# Shaping a minibinder against a Streptomyces RICIN domain-containing protein

The target is a RICIN domain-containing protein from Streptomyces, possibly just one domain of it.

Target sequence: MTAPQATGPIHLTQSAGNCVDNDSNLLEDGNKIEIAGCNGTPAQQFQVHNDGTIRNQGMCLNATNAGVDNRTPIELRTCDSSAGSQQFLPRADGGVYSPASGRCLDLGGFNTTPGTQLWLFGCNPSAAQRWTVPALGTAPLPVPVP

Starting binder: MIDPDLLAEMDREIQRMFDDFKQSDDRSEVAFNQALEQAMLEALDRLGPGLSDDEQTDYFFILYPKYAAKYRQ

Computed backbone of the complex, before any changes:
């Protein structure tokens, strides 16, 4: 029996009304992963999986072109369990660590303008890298948050 | 490695942002985080185009806590 995965929003810890969003809810390789106002739609429902992936509607967060540099954009992509570009590991300090790059999930400039694409940036203590994420291995939420 | 002259130039630019921020209408922590983060990225782009990513991160680790502490005073 597999335990259901928790599903829910990923939001800035210091600005809880700002959620990670799959732009226009398109389930396409390369689609922008952005910040947007929390809206309860499927575009903002993520799961943190024990294989190291973070998923939206069955697709995975991915560092574009397997980039490892500062400012590498984050996109949605078909999951590939062997891809280091899809490893995003939440930490107790609220950081979401990318071991393939040695960098962290970051909202550049703490810019909450809707549509701002997330990127990789060197791990640091700033609010731009503090995320509240769904719990790993808990029962999944069966429906999108309204 | 930190270049002390470059660090001082970046610090002056960040201090200018901080002084402007103190005169702004919205002095909330969210607004501060935005102003600080944007000023740091602008300083890295203008003053540090030759810095490696690891070097950029080193400057971030020095300057961000300094100004976060000043905001809290």
């Amino acid at each position: 029996m597999t335990a259901p995965q928790a599903t829910g929003p990923i939001h800035l810890t210091q600005s809880a009304g700002n959620c990670v969003d799959n732009d226009s809810n398109l389930l396409e390789d390369g689609n922008k992963i952005e910040i947007a106002g929390c809206n309860g739609t499927p575009a903002q429902q993520f799961q943190v999986h024990n294989d190291g992936t973070i998923r939206n509607q069955g697709m995975c967060l991915n560092a574009t072109n397997a980039g490892v540099d500062n400012r590498t954009p984050i996109e949605l992509r078909t999951c590939d369990s062997s891809a280091g570009s899809q490893q995003f590991l939440p930490r107790a300090d609220g950081g979401v660590y990318s071991p393939a790059s040695g960098r962290c999930l970051d909202l550049g400039g703490f810019n909450t303008t809707p549509g701002t694409q997330l990127w990789l940036f060197g791990c640091n203590p700033s609010a731009a890298q503090r995320w509240t994420v769904p719990a790993l291995g808990t029962a999944p939420l069966p429906v999108p948050v309204p | 490695m930190i270049d002390p002259d470059l660090l001082a130039e970046m610090d002056r630019e960040i201090q200018r942002m901080f002084d402007d921020f103190k005169q702004s209408d919205d002095r909330s922590e969210v607004a501060f985080n935005q102003a600080l983060e944007q000023a740091m990225l602008e300083a890295l782009d203008r003053l540090g185009p030759g810095l490696s990513d690891d070097e950029q991160t080193d400057y971030f680790f020095i300057l961000y806590p300094k100004y976060a502490a000043k905001y809290r005073q």

All structures and outcomes here are computed, not measured, with each effect drawn from a comparison of predicted interfaces.

## The binder's second and third helices

True or false: changing the binder's Glu37 to Ser, Leu41 to Asn and Asp45 to Asn would boost affinity. False; predicted affinity falls sharply, and no reliable pose emerges. In the starting design, these helix 2 residues hydrogen-bond to the target's Ser126, pack against its Trp119 and Phe121, and form a salt bridge with its Arg71, respectively. Giving up hydrophobic packing and charge together may be too much.

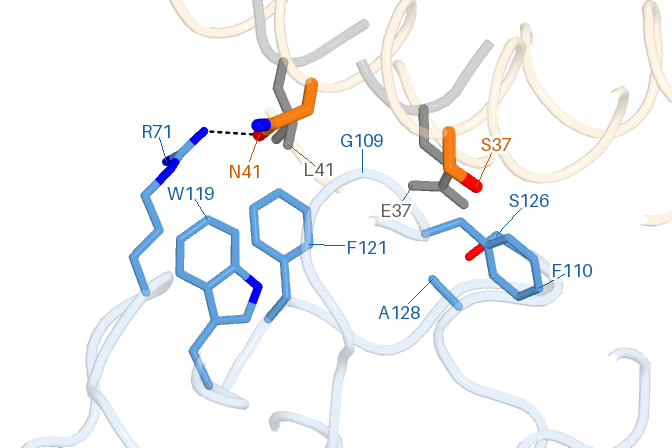
Glu37 to Ser and Leu41 to Asn near the target's Phe110, Trp119, Phe121 and Ser126, with old side chains gray, new ones orange and target residues blue. Each close-up shows one of several predicted models, with close polar atoms joined by dashes; some don't hold up in repeat predictions, and the text doesn't count them.

Are Gln56 to His and Tyr64 to Phe, in helix 3, likely to harm binding? Yes, they are predicted to be harmful. Gln56 only grazes the target's Asn70 and Phe121, while Tyr64 rests on its Ser126. The variant cannot be placed with confidence, so the cause is unclear, and the starting design remains the running best.

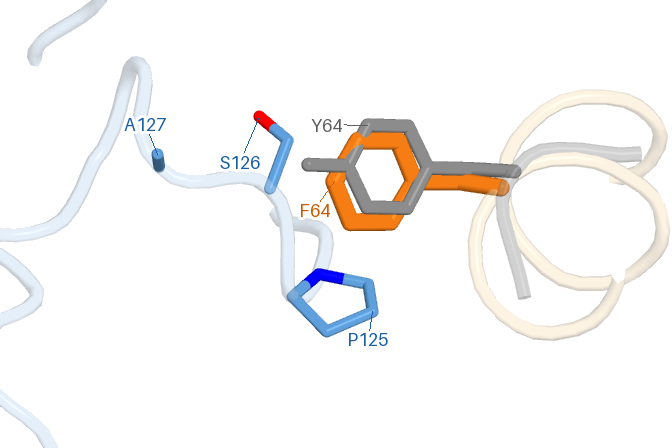
Tyr64 to Phe beside the target's Pro125, Ser126 and Ala127.

## Helix 2 and the target's Phe110

Tell me if Asn33 to Glu compromises binding. It doesn't; predicted binding strengthens, and this becomes the running best. Glu33 drops the hydrogen bond to the target's Gln14 but still packs on its Phe110 and Ala127, while the binder's Tyr64 picks up the target's Pro125. The Gln14 bond appears dispensable, though the contacts don't fully explain the gain.

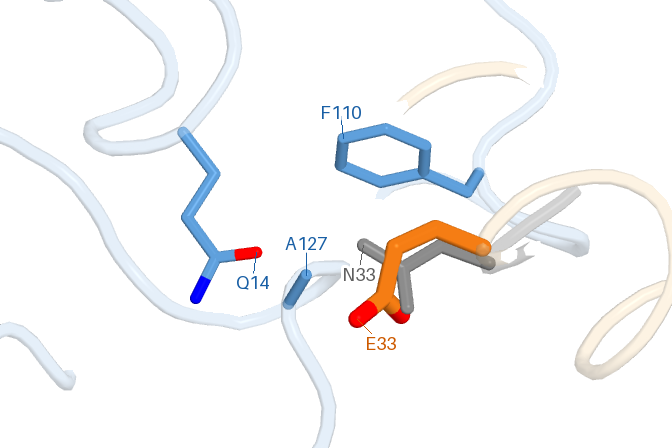
Asn33 to Glu with the target's Gln14, Phe110 and Ala127.

Rate Glu37 to Asp with Thr57 to Val: helps, hurts, or neutral? The pair hurts predicted binding and is dropped. Glu37 reaches the target's Ser126 and the backbone of its Ala127 and Ala128. Asp, one carbon shorter, loses those hydrogen bonds and finds the target's Gly109 backbone instead. Val57 sits on the target's Gly122 just as Thr does, so suspicion falls on position 37.

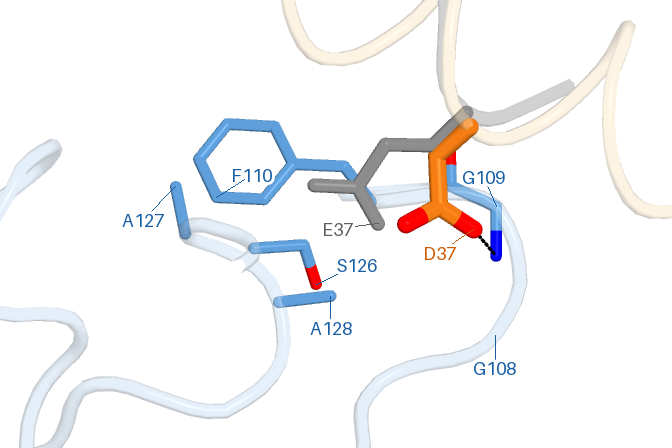
Glu37 to Asp among the target's Gly109, Phe110, Ser126, Ala127 and Ala128.

True or false: Glu29 to Asp with Glu37 to Asp would raise affinity. False; modelled affinity goes down. Asp29 loses a faint touch on the target's Gln14, and Asp37 again lets go of the target's Ser126 to Ala128 loop. New hydrogen bonds from the binder's Glu33 and Gln56 apparently don't compensate in this background.

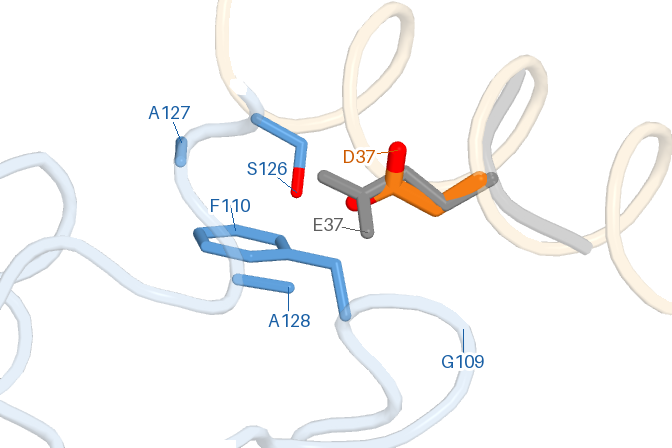
Glu37 to Asp with the target's Phe110, Ser126 and Ala128.

## Position 44 and the surrounding interface

Is Leu44 to Glu likely to be harmful? Yes, the prediction is weaker binding. Leu44, in helix 2, only brushes the target's Phe121, whereas Glu forms a salt bridge with its Arg71. The new contact doesn't explain the loss. One possibility is that the charge sits badly so close to the binder's own Asp45.

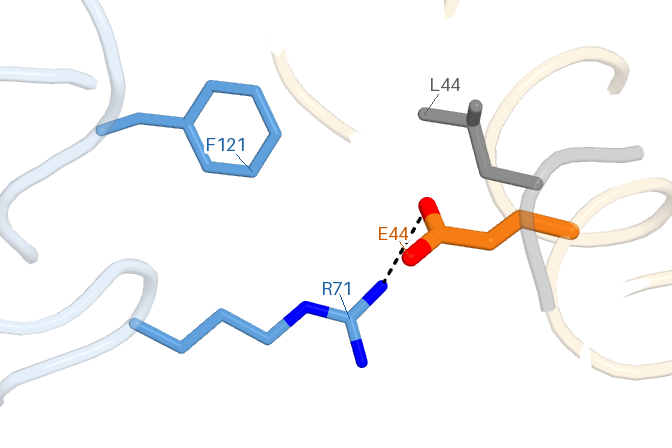
Leu44 to Glu near the target's Arg71 and Phe121.

Do Gln34 to Asn, Leu44 to Ala and Tyr64 to Lys compromise binding? Yes, predicted binding suffers badly. Asn34 bonds to the backbone of the target's Gly109 and Phe110, but loses Gln's packing on Phe110 and its bond to the target's Thr112. Ala44 makes no lasting contact, and Lys64 leaves the target's Pro125. The binder's Glu37 also loses its backbone bonds, so the blame is hard to place.

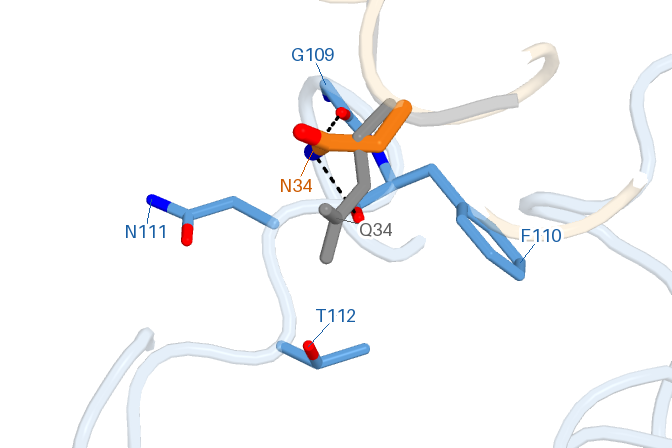
Gln34 to Asn beside the target's Gly109, Phe110 and Thr112.

How would you rate Leu44 to Ile with Thr57 to Val? The pair helps in the prediction and joins the running best. Ile44 has no stable contact with the target, but Val57 now packs on the target's Phe121 as well as its Gly122. Swapping a hydroxyl for a methyl plausibly suits that aromatic neighbour, although this step doesn't separate the two substitutions.

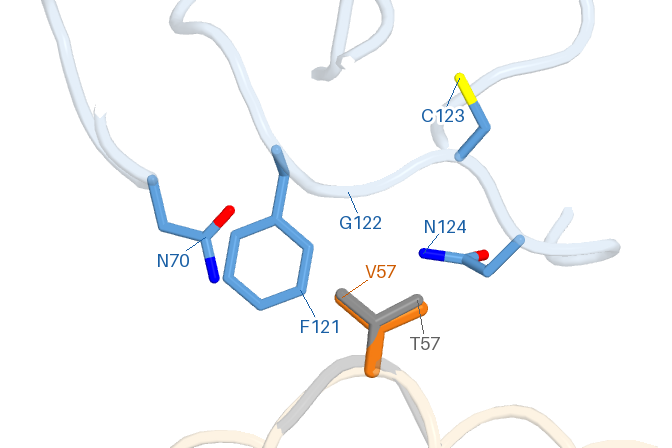
Thr57 to Val by the target's Phe121 and Gly122.

## Along the target's Gly109 to Thr112 loop

True or false: Glu29 to Asp with Glu37 to His would boost affinity. False; computed affinity drops. Asp29 again drifts from the target's Gln14. His37 still packs on the target's Gly109, Phe110 and Ala128 but makes none of Glu's hydrogen bonds, perhaps because a ring fits this spot poorly. The binder's Phe60 also slips off the target's Phe121.

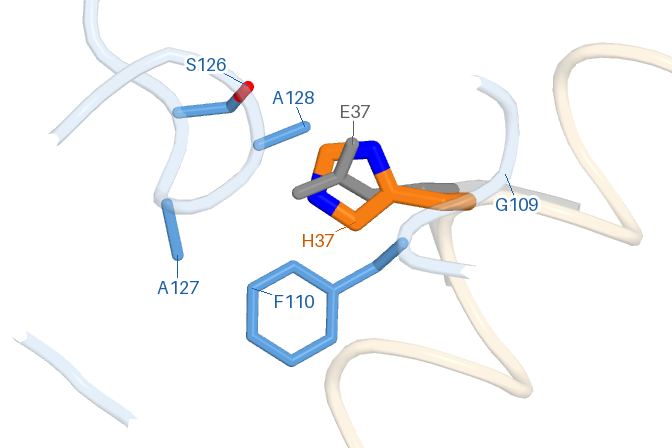
Glu37 to His among the target's Gly109, Phe110, Ser126 and Ala128.

Are Glu29 to Ser and Gln34 to Glu likely to do harm? No, they are predicted to be about neutral, and the running best stands. Ser29 grazes the target's Gln14 much as Glu does. Glu34 loses the hydrogen bonds to the target's Phe110 backbone and Thr112 yet stays packed on Phe110, suggesting that the packing matters more.

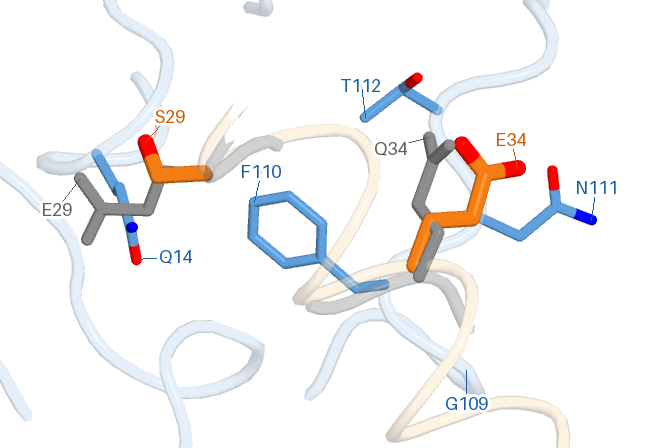
Gln34 to Glu and Glu29 to Ser with the target's Gln14, Phe110 and Thr112.

Tell me if Gln34 to Lys, Gln38 to Lys and Phe60 to Ile compromise binding. They don't; modelled binding improves, and all three are kept. Lys34 lays its long chain on the target's Phe110 and Thr112, still bonding to the latter. Lys38, like Gln, only skims the target's Gly109, and Ile60 takes over Phe's packing on the target's Phe121 and Asn124. The binder's Glu37 and Leu41 lose some packing, so the source of the gain is unclear.

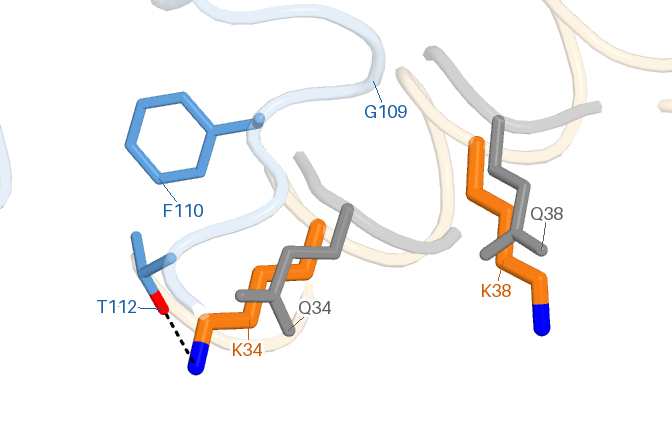
Gln34 to Lys and Gln38 to Lys near the target's Gly109, Phe110 and Thr112.

Rate Glu33 to Val, Glu37 to Asp and Gln56 to Glu: helps, hurts, or neutral? The trio helps predicted binding and becomes the running best. Val33 offers a nonpolar surface to the target's Phe110 and Ala127. This time Asp37 keeps the bonds to the target's Ser126 and Ala128 backbone. Glu56 turns a hydrogen bond with the target's Arg71 into a salt bridge, holds its Asn70 and packs on its Phe121. Since Asp37 featured in earlier losses, the benefit may come from its companions.

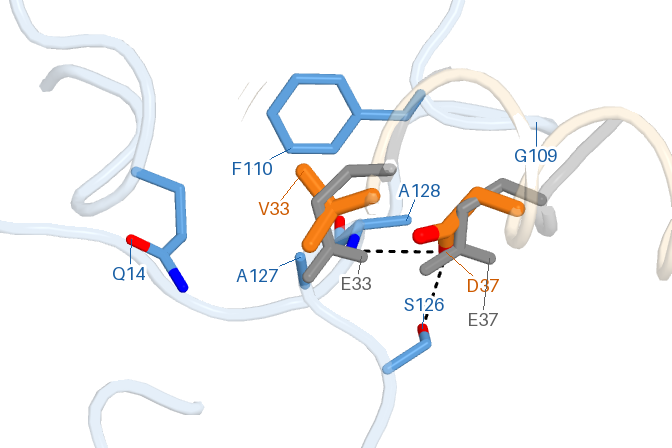
Glu37 to Asp and Glu33 to Val with the target's Phe110, Ser126, Ala127 and Ala128.

True or false: Asp37 to Ser would increase affinity. False; predicted affinity stays about level, and Asp37 stays. Ser gives up the bonds to the target's Ser126 and Ala128 but still packs on its Gly109 and Phe110, and the binder's Pro65 gains the target's Pro125. Those bonds therefore seem optional in this background, at least with a small side chain.

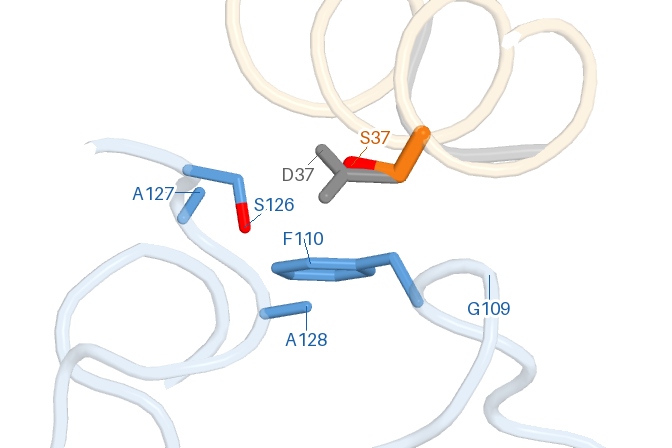
Asp37 to Ser among the target's Gly109, Phe110, Ser126 and Ala128.

## Helix 3 and the target's Asp69 to Arg71 loop

Are Glu29 to Gly, Asp53 to Asn and Phe61 to Met likely to be harmful? No, they look about neutral in the prediction and are not kept. Asn53 forfeits a salt bridge to the target's Arg103, but replaces a like-charge encounter with its Asp69 by a hydrogen bond, possibly an even trade. Gly29 loses the bond Glu now makes to the target's Gln14. Met61 holds the target's Asn124 and Pro125 but not its Cys123.

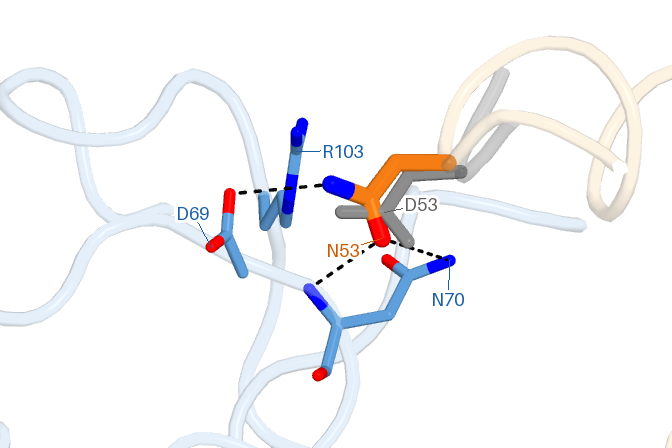
Asp53 to Asn beside the target's Asp69, Asn70 and Arg103.

Does Glu56 to Arg compromise binding? Yes, predicted binding is far weaker. The salt bridge to the target's Arg71 gives way to two positive charges side by side, and the contacts with its Asn70 and Phe121 vanish. As a lone substitution, this points clearly to position 56, with repulsion the likely cause.

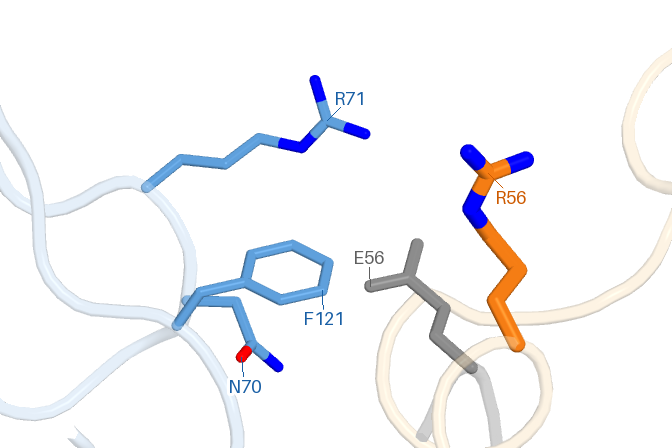
Glu56 to Arg near the target's Asn70, Arg71 and Phe121.

## The middle of helix 2

How would you rate Asp37 to Met, Leu41 to Met and Val57 to Ala? They hurt modelled binding and are dropped. Met37 touches the target's Ser126 without hydrogen-bonding to it. Met41 trades the target's Gly108 and Trp119 for its Phe121, while the smaller Ala57 no longer reaches Phe121. A poorer fit against the aromatic residues may contribute, though no substitution is isolated.

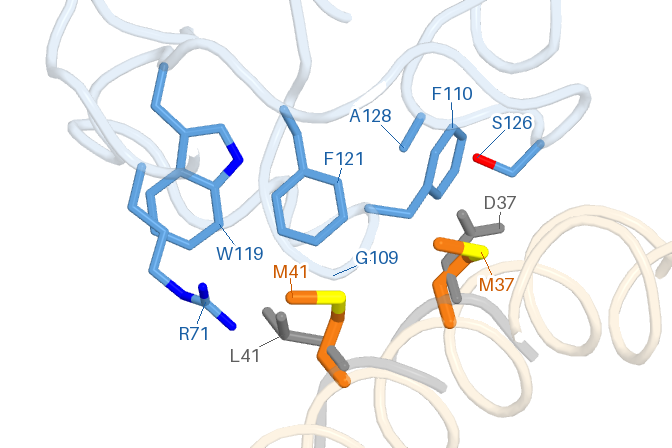
Asp37 to Met and Leu41 to Met with the target's Phe110, Trp119, Phe121 and Ser126.

True or false: Glu29 to Pro with Asp37 to Lys would boost affinity. False; predicted affinity plunges, leaving no trustworthy pose. Glu29 bonds to the target's Gln14, and Asp37 to its Ser126 and Ala128. Proline could distort helix 2, and a long, positive Lys may not fit where a carboxylate accepts hydrogen bonds. Either could be responsible.

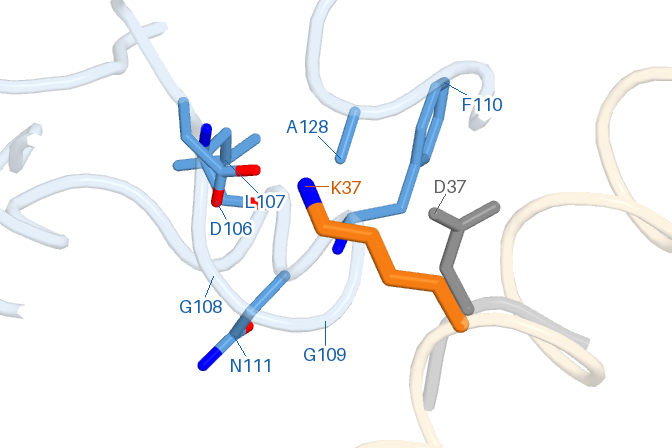
Asp37 to Lys, overlaid on the earlier design's pose, near the target's Gly109, Phe110 and Ala128.

## What this target wants

The overall best carries Val33, Lys34, Asp37, Lys38, Ile44, Glu56, Val57 and Ile60. It is predicted to bind far better than the starting design, with a confidently modelled interface.

Final binder: MIDPDLLAEMDREIQRMFDDFKQSDDRSEVAFVKALDKAMLEAIDRLGPGLSDDEEVDYIFILYPKYAAKYRQ

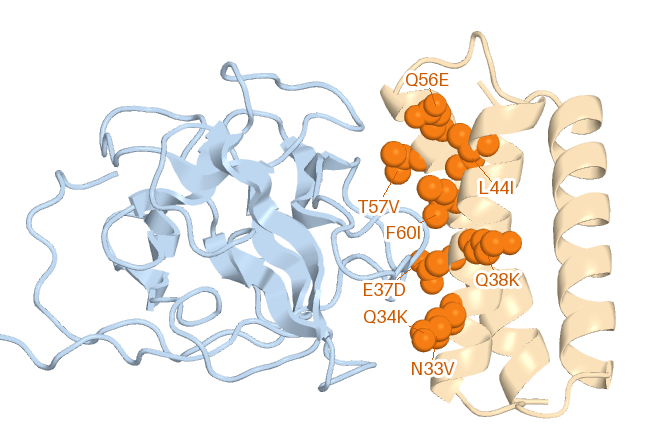
The whole final complex, with the target pale blue, the binder pale orange and side chains that differ from the start as orange spheres.

On helix 2, the predictions favor covering the target's Phe110 with Val at binder position 33 and a long side chain such as Lys at 34. Position 37 suits an acid that can bond to the target's Ser126 loop, though Ser is tolerated in the later background. The best design also keeps Leu41 on the target's Trp119 and Asp45 against its Arg71, neither of which is tested alone.

On helix 3, the predictions favor Glu56 facing the target's Arg71, nonpolar Val57 and Ile60 on its Phe121, and Phe61 and Tyr64 along its Cys123 to Ser126 stretch. Binder position 53 appears to accept Asp or Asn, and the bond from position 29 seems expendable.

The clearest things to avoid are Arg at 56 and Glu at 44, each predicted to weaken binding alone. Combinations that put His, Met or Lys at 37, or replace Leu41 or Tyr64, are also disfavored, with less certainty about which substitution is at fault.